The starting design is an antibody Fv set against a DUF302 domain-containing protein from Bacillota.

Target sequence, possibly one domain of the protein: MFDYTVTSQKSFQEAIDSLKEALISIKFGVLWELDVPGKLQEKGVQYKRNFRILEVCNPQKAKEALEADIRVGYFLPCKIVVYVKDDITQIGTIRPTTMIQMFNNTALHSFAHEVEQELIKAIDMAK

Starting design: VH: EVQLVESGGGLVQPGGSLRLSCAASGFTVSFYPMHWVRQAPGKGLEWVASISPFFGTTSYADSVKGRFTISADTSKNTAYLQMNSLRAEDTAVYYCARDLVFGAYSYYALEYWGQGTLVTVSS VL: DIQMTQSPSSLSASVGDRVTITCRASQSIRFALAWYQQKPGKAPKLLIYSSKHLESGVPSRFSGSRSGTDFTLTISSLQPEDFATYYCQQGNPGRITFGQGTKVEIK

Predicted starting complex, target first:
Amino acid sequence: MFDYTVTSQKSFQEAIDSLKEALISIKFGVLWELDVPGKLQEKGVQYKRNFRILEVCNPQKAKEALEADIRVGYFLPCKIVVYVKDDITQIGTIRPTTMIQMFNNTALHSFAHEVEQELIKAIDMAK
Amino acid sequence: EVQLVESGGGLVQPGGSLRLSCAASGFTVSFYPMHWVRQAPGKGLEWVASISPFFGTTSYADSVKGRFTISADTSKNTAYLQMNSLRAEDTAVYYCARDLVFGAYSYYALEYWGQGTLVTVSS
Amino acid sequence: DIQMTQSPSSLSASVGDRVTITCRASQSIRFALAWYQQKPGKAPKLLIYSSKHLESGVPSRFSGSRSGTDFTLTISSLQPEDFATYYCQQGNPGRITFGQGTKVEIK
């Protein structure tokens, strides 16, 4: 399964705030955040769905992954998305273990699993 | 193992200058906000300056703005505090510390601290 | 700057006592509050981050909580090694503010 996505009874903004708190609790920083409908409207493109993209990072883990295989840079930093579908808030991420399946490098597998478990933990804390 | 070791403290006359160093090991300095916090004898903790090298941002307490400069040298894995126009009220133990996570302007917790270096400003 | 009003400034307690220290932020800082312990001649040590999360290696007798802009550090059963000065700290917006400290002394 390529993603881990959960529903939340929190409002869109409450879920984002909780996710940021959860990320800090597992010592992941937020590198960058995009308000998708706001950015698209700024560029003249109509899009109304509440949708937020967070790029998150533990830099020591990122360094270790890049040293193991530089091509992981195509997938870094990790992303978590928050959006509303049918009036229900969703929080999700692509699984790092799915992303590294393209590589013949067994050292990445245990590392990707560890990062995936951390992201799932943060998402579960936030929902 | 994360370690922070401050150096460069000493006795200096008012109006003088010192450069403090914070040598880091167990992590890469450019990846985390780094902070200087000082403590005057018998007093509480006072934040001095912060640098977020990844974002290229710095912040300073009003009491030191324009006189102190925080910097980092990634090739030496070291943060610095250049202190100019020193005053008696700058007398303190100076600690360096590493933040818990990233943030350009959001600082969360000072997870690791050095043991401090004493700066005495006295004629 | 956001002011952190810490109380009490000092307290006396016995081993086994429940100890509570409070910090009030002058404006909302959401969850972004940390607690430190400092013993004489030593650097501060992080106890709690994000209002309630224990740093690795910190005993479970320490806990933190938040109600609005009021934050509490609790030591459920004071131990001999807990006699120290405690500080709260916030880091929003891009500036760090410490409380003035609470000295916990042996009664």
């Amino acid at each position: 399964m390529f993603d881990y996505t959960v529903t939340s009874q929190k409002s869109f903004q409450e879920a984002i705030d909780s996710l940021k708190e959860a990320l800090i609790s597992i010592k992941f920083g937020v590198l960058w955040e995009l308000d998708v409908p706001g950015k698209l409207q700024e560029k003249g493109v109509q899009y109304k769905r509440n949708f937020r993209i967070l790029e998150v990072c533990n830099p020591q883990k990122a360094k270790e992954a890049l040293e193991a295989d530089i091509r992981v840079g195509y997938f870094l930093p990790c992303k978590i998305v928050v959006y509303v579908k049918d009036d229900i808030t969703q929080i999700g991420t692509i699984r790092p273990t799915t992303m590294i399946q393209m590589f013949n490098n067994t050292a990445l597998h245990s590392f990707a699993h560890e990062v995936e478990q951390e992201l799932i933990k943060a998402i579960d804390m936030a929902k | 193992e994360v370690q922070l070791v401050e150096s460069g403290g000493g006795l200096v006359q008012p109006g003088g200058s010192l450069r403090l160093s914070c040598a880091a090991s167990g992590f890469t300095v450019s990846f985390y906000p780094m902070h200087w916090v000082r403590q005057a004898p018998g007093k509480g903790l006072e934040w001095v300056a912060s640098i977020s090298p990844f974002f290229g941002t710095t912040s300073y307490a009003d009491s030191v703005k324009g006189r102190f400069t925080i910097s980092a040298d990634t090739s030496k894995n070291t943060a610095y505090l250049q202190m100019n126009s020193l005053r008696a009220e700058d007398t303190a133990v100076y600690y360096c510390a590493r933040d818990l996570v990233f943030g350009a302007y959001s600082y969360y917790a000072l997870e690791y601290w050095g043991q401090g270096t004493l700066v005495t400003v006295s004629s | 700057d956001i002011q952190m009003t810490q109380s009490p400034s000092s307290l006396s307690a016995s081993v086994g006592d429940r100890v509570t220290i409070t910090c009030r932020a002058s404006q909302s800082i959401r969850f972004a509050l940390a607690w430190y312990q400092q013993k004489p001649g030593k650097a501060p040590k992080l106890l709690i981050y994000s209002s309630k999360h224990l740093e690795s290696g910190v005993p479970s007798r320490f806990s933190g909580s938040r109600s609005g802009t009021d934050f509490t550090l609790t030591i459920s059963s004071l131990q001999p090694e807990d006699f120290a000065t405690y500080y709260c700290q916030q880091g929003n917006p891009g500036r760090i503010t410490f409380g003035q400290g609470t000295k916990v002394e042996i009664k």

All structures and outcomes here come from computation, not experiment. Numbering is sequential along each chain; binder residues are labelled VH or VL, and unlabelled residues are the target's.

VL lies along a target helix, with VL F31 against K20, E21 and I24, and VL Y49 and VL H53 against S25. VH V101 and VL F31 share I24 with VH Y108, while VH E111 and VL E55 form salt bridges to K27 in the following loop. VH F54 and VH F55 cover L31 on a strand, VH F31 and VH Y32 meet P59, and VH F102 spans both spots.

## Trial 1: CDR-H3

VH Y105L leaves predicted binding unchanged. Neither tyrosine nor leucine holds a lasting contact with the target in this design. The start remains the running best.

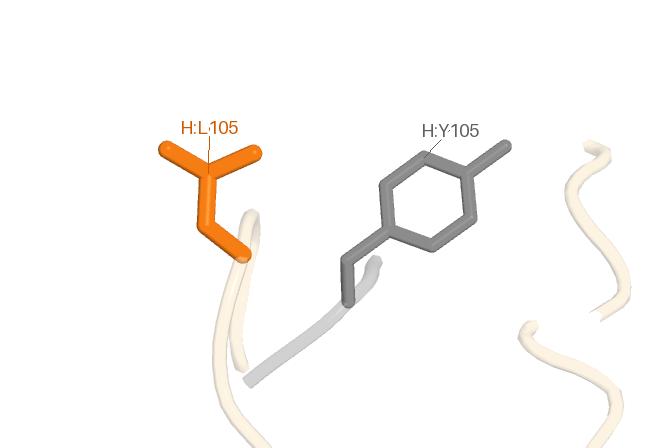
VH Y105L, with the old side chain gray and the new one orange; target residues, blue in close-ups, are too distant to appear here. Dashes in these pictures mark polar contacts in a single prediction; only those that persist from model to model count as bonds in the text.

## Trial 2: CDR-H3, CDR-L1 and CDR-L3

With VH F102A + VH S106E + VL R30K + VL P93G, predicted binding is improved. VH A102 keeps the P59 contact but gives up G29, L31 and C57. Previously unengaged positions form salt bridges: VL K30 to D17, and VH E106 to K20, despite the like charge of nearby E33. VL 93 stays out of contact. At I24, VH Y107 and VL Y49 replace VH Y108.

The new charge pairs plausibly outweigh the lost packing, though no mutation is isolated. All four carry forward.

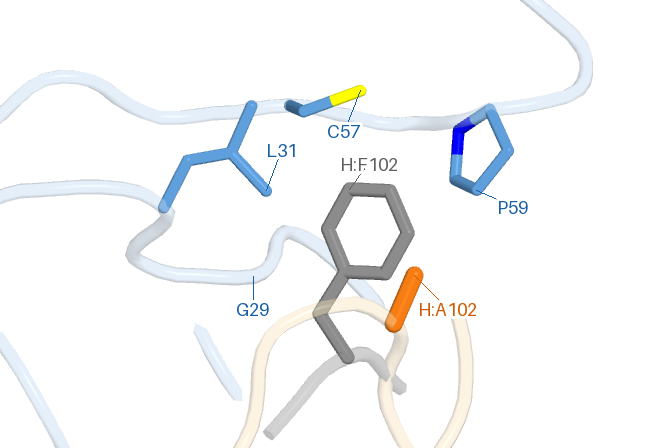
VH F102A beside target G29, L31, C57 and P59.

## Trial 3: CDR-H3

VH A104D reduces predicted binding. Alanine has no stable contact, whereas aspartate grazes V30 and L31. VH F55 loses L31, although VH Y105 gains a hydrogen bond to the K20 backbone. A carboxylate may be costly beside these nonpolar residues. Alanine stays.

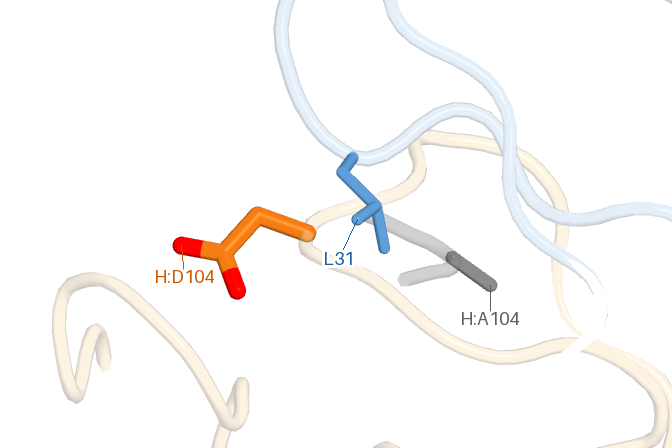
VH A104D near target L31, with the old binder overlaid on the new pose.

## Trial 4: CDR-H3

VH A109Q improves predicted binding and joins the running best. Glutamine just reaches I24, which alanine does not, while VH Y107 loses its contact there. These small changes do not explain the gain.

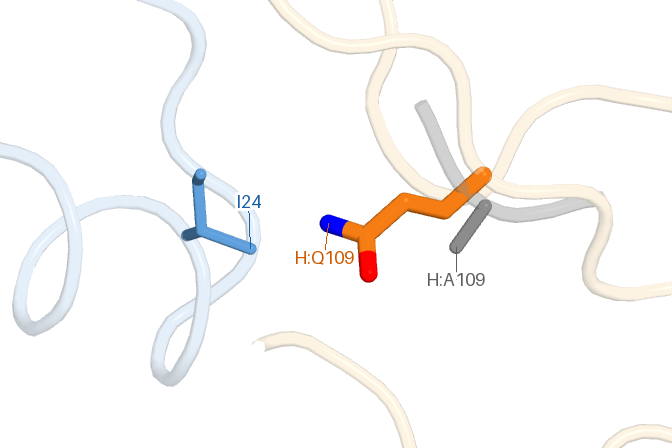
VH A109Q beside target I24.

## Trial 5: CDR-H3

After VH Y105F, predicted binding is unchanged. The tyrosine by now rests against V30, while phenylalanine only skims V30 and L31. Neither the hydroxyl nor the closer packing appears to matter much. Tyrosine is retained.

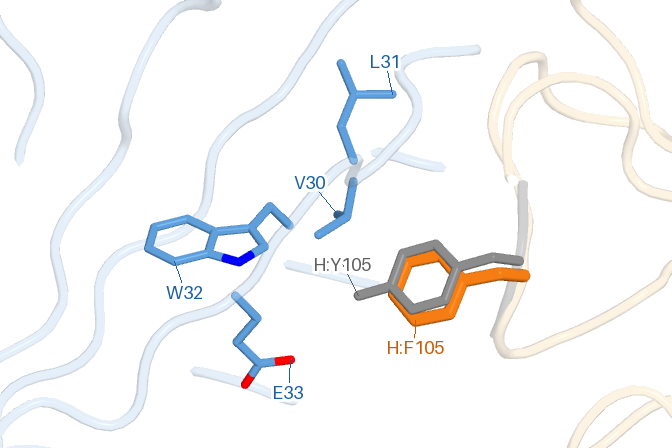
VH Y105F with target V30, L31, W32 and E33.

## Trial 6: CDR-L2

VL K52R gives improved predicted binding. Lysine makes only marginal contact with E21, but arginine forms a salt bridge to it. Its longer reach and broad guanidinium group probably suit this helix glutamate better. The mutation carries forward.

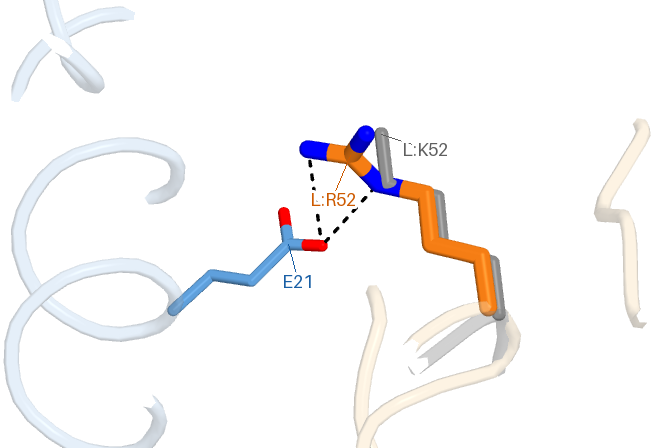
VL K52R beside target E21.

## Trial 7: CDR-H2 and CDR-H3

For VH F54A + VH V101S + VH G103V + VH E111D, predicted binding is reduced. VH A54 loses L31 and P59, VH S101 keeps little contact with I24, and the shorter VH D111 drops the K27 salt bridge. VH F55 also leaves L31.

VH V103 settles against G29 and L31, in a region glycine only brushes, and VH L100 gains I24, but these apparently cannot compensate. Individual costs cannot be separated, and the set is discarded.

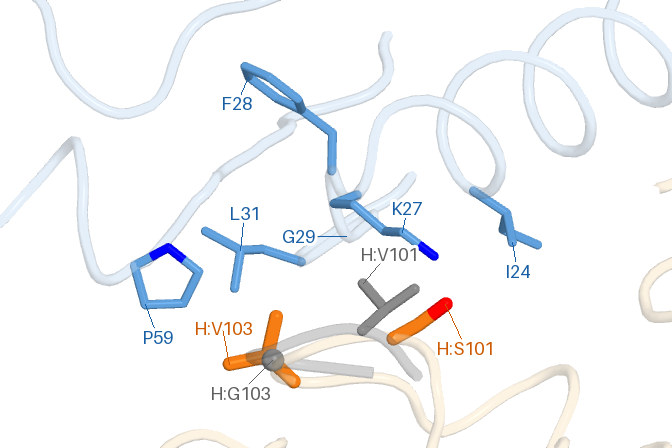
VH G103V + VH V101S with target I24, K27, F28, G29, L31 and P59.

## Trial 8: The VH loops

VH F31M + VH Y32V + VH F54L + VH L100F greatly reduces predicted binding. In the running best, VH F31 covers P59, Q60 and K63; methionine retains only P59. VH 32 loses a faint Q60 contact, and VH 54 goes from covering L31 and P59 to grazing L31. VH F100 fits more closely than leucine against I24 and K27.

Losing aromatic surface around P59 is a likely cause, though no single ring can be blamed. The running best stands.

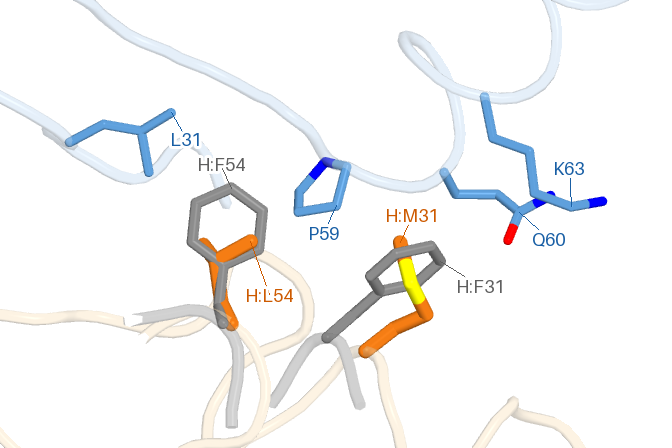
VH F31M + VH F54L with target L31, P59, Q60 and K63.

## Trial 9: CDR-H3

With VH E106R, predicted binding is reduced. The salt bridge to K20 gives way to neighbouring positive charges. Pairing with K20 seems to matter more than relieving repulsion from E33, and glutamate stays.

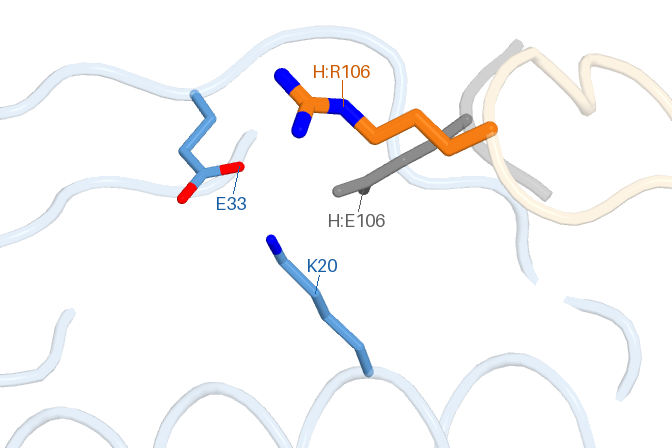
VH E106R with target K20 and E33.

## Trial 10: CDR-H1 and CDR-H3

VH F27M + VH F31Y + VH E106R + VH E111N results in reduced predicted binding. VH 27 is out of contact either way, and VH Y31 keeps P59 but not Q60 or K63. The salt bridges from VH 106 to K20 and VH 111 to K27 both disappear. VH E106R is unfavorable alone, so the others' share is uncertain. None is kept.

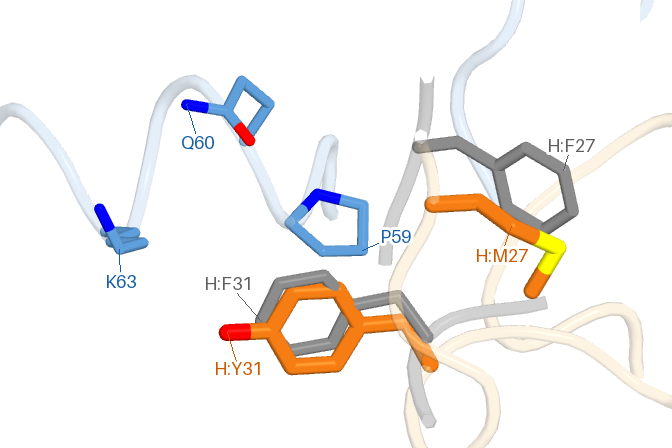
VH F31Y + VH F27M with target P59, Q60 and K63.

## Trial 11: CDR-H3

VH A104D, now made on the current running best, sharply reduces predicted binding. Unlike alanine, aspartate again brushes V30 and L31, and VH F55 again loses L31, while VH Y105 gains I24. The repeat suggests that this nonpolar patch tolerates a nearby acid poorly. Alanine remains.

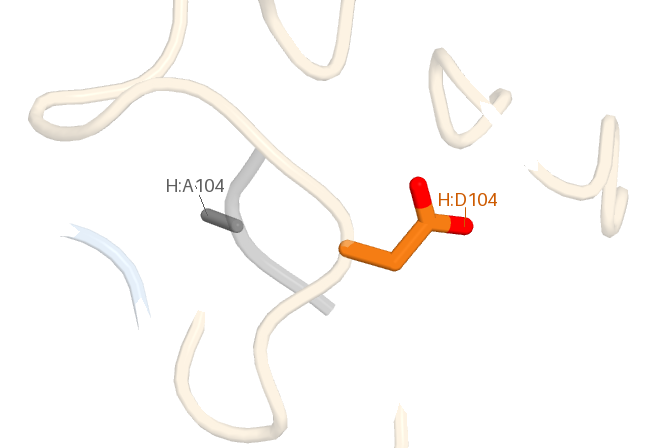
VH A104D, with no target residue near enough to draw.

## Trial 12: CDR-L2

Under VL R52Q, predicted binding is reduced. A neutral hydrogen bond replaces the salt bridge to E21. Together with the lysine result, this suggests that the position needs both charge and reach. Arginine is retained.

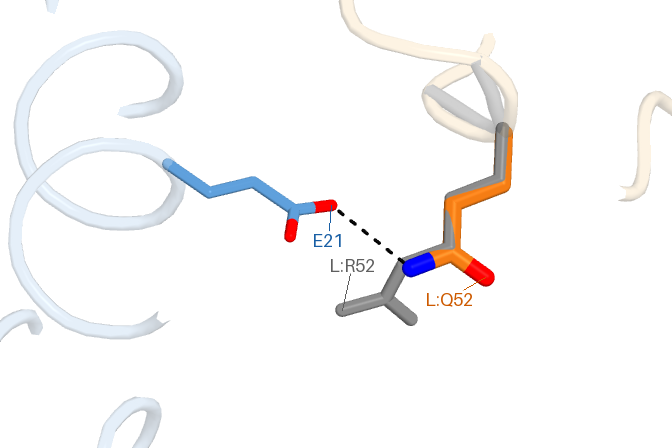
VL R52Q beside target E21.

## Trial 13: CDR-L1

VL F31H leaves predicted binding much reduced. Phenylalanine lies across K20, E21 and I24, whereas histidine scarcely meets E21. VL H53 shifts from E21 to S25 and VH F31 loses Q60, although VH V101 gains K27 and VL Y49 hydrogen-bonds to the S25 backbone. The smaller, more polar ring probably covers the helix poorly, and it is not kept.

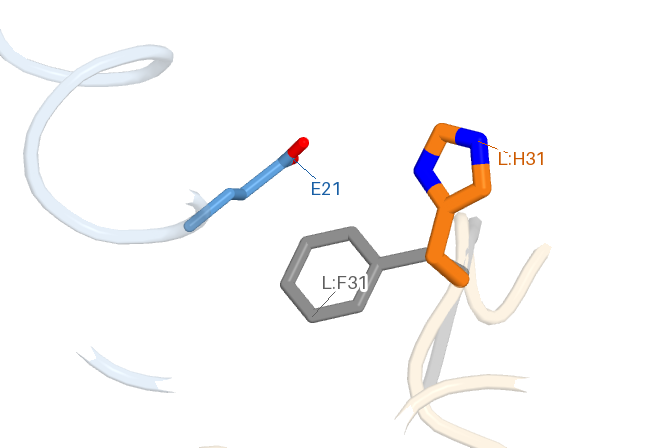
VL F31H near target E21, with the old binder overlaid on the new pose.

## Trial 14: CDR-H2

With VH F55I, predicted binding is unchanged, and the running best stays. Close packing against L31 fades to a light touch, so this ring appears dispensable. Losing that contact is therefore unlikely to explain the VH A104D results by itself.

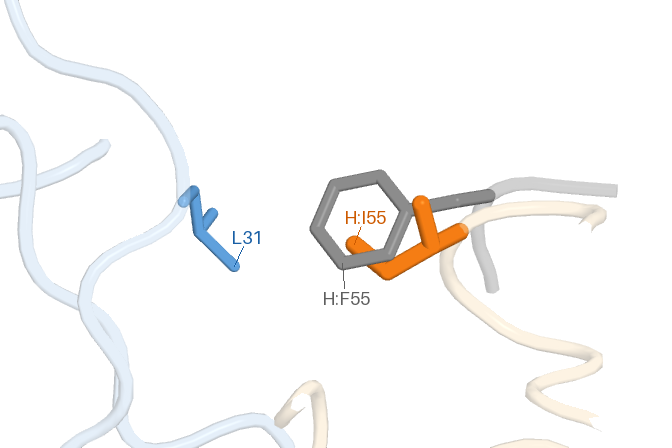
VH F55I beside target L31.

## Trial 15: CDR-H1, CDR-H2 and CDR-L1

VH F31Y + VH F54L + VH F55G + VL F31Y strongly reduces predicted binding. VH Y31 keeps only P59, VH L54 loses L31 and P59, and VH G55 loses L31. VL Y31 preserves the K20, E21 and I24 contacts, while VL Y49 and VL H53 add contacts with S25. This points toward the VH losses without isolating them. The set is dropped.

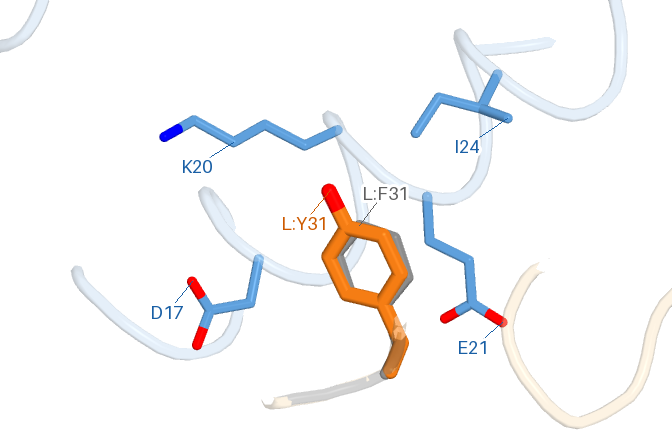
VL F31Y with target D17, K20, E21 and I24.

## Trial 16: CDR-L1

After VL F31R, predicted binding is greatly reduced. Arginine forms a salt bridge with E21 but uncovers K20 and I24. Neighbouring contacts also rearrange: VL H53 loses its hydrogen bond to E21, and VL K30 its packing against D17. As with histidine, the lost nonpolar cover is the likely cost. Phenylalanine stays.

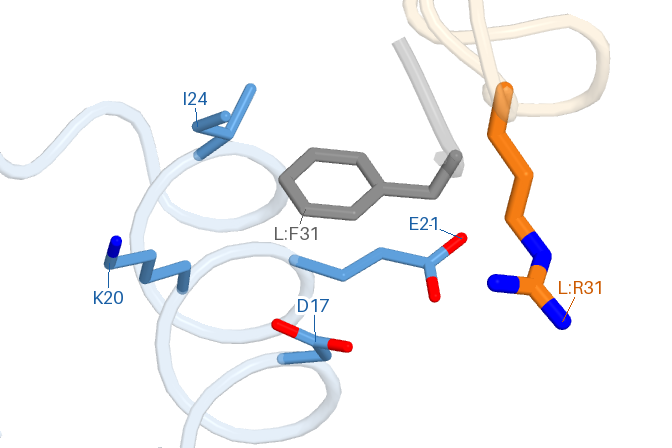
VL F31R with target D17, K20, E21 and I24.

## The overall best

The best design carries VH F102A + VH S106E + VH A109Q + VL R30K + VL K52R + VL P93G. Its predicted binding is greatly improved over the start, with moderate confidence in the modelled interface.

Final design: VH: EVQLVESGGGLVQPGGSLRLSCAASGFTVSFYPMHWVRQAPGKGLEWVASISPFFGTTSYADSVKGRFTISADTSKNTAYLQMNSLRAEDTAVYYCARDLVAGAYEYYQLEYWGQGTLVTVSS VL: DIQMTQSPSSLSASVGDRVTITCRASQSIKFALAWYQQKPGKAPKLLIYSSRHLESGVPSRFSGSRSGTDFTLTISSLQPEDFATYYCQQGNGGRITFGQGTKVEIK

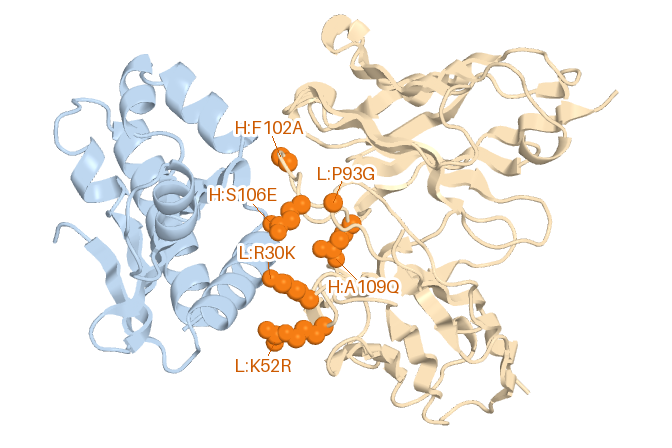
The whole final complex, with the target pale blue, the binder pale orange and side chains that differ from the start as orange spheres.

## What this target wants

The predictions favor aromatic cover flanked by matched charges. The clearest preference is phenylalanine at VL 31, across K20, E21 and I24. Phenylalanines at VH 31 and VH 54 appear to carry the patch around L31 and P59, though that evidence comes from combined mutations.

Among charges, single mutations support arginine at VL 52 for E21 and glutamate at VH 106 for K20. Lysine at VL 30 for D17 and glutamate at VH 111 for K27 have support only from combinations. Glutamine is favored at VH 109 for unclear reasons, while VH 55 and VH 105 tolerate the hydrophobic replacements tried.

The predictions argue against aspartate at VH 104, a positive charge facing K20, and removing several VH rings together. They also disfavor histidine or arginine at VL 31, even when the exchange adds a salt bridge.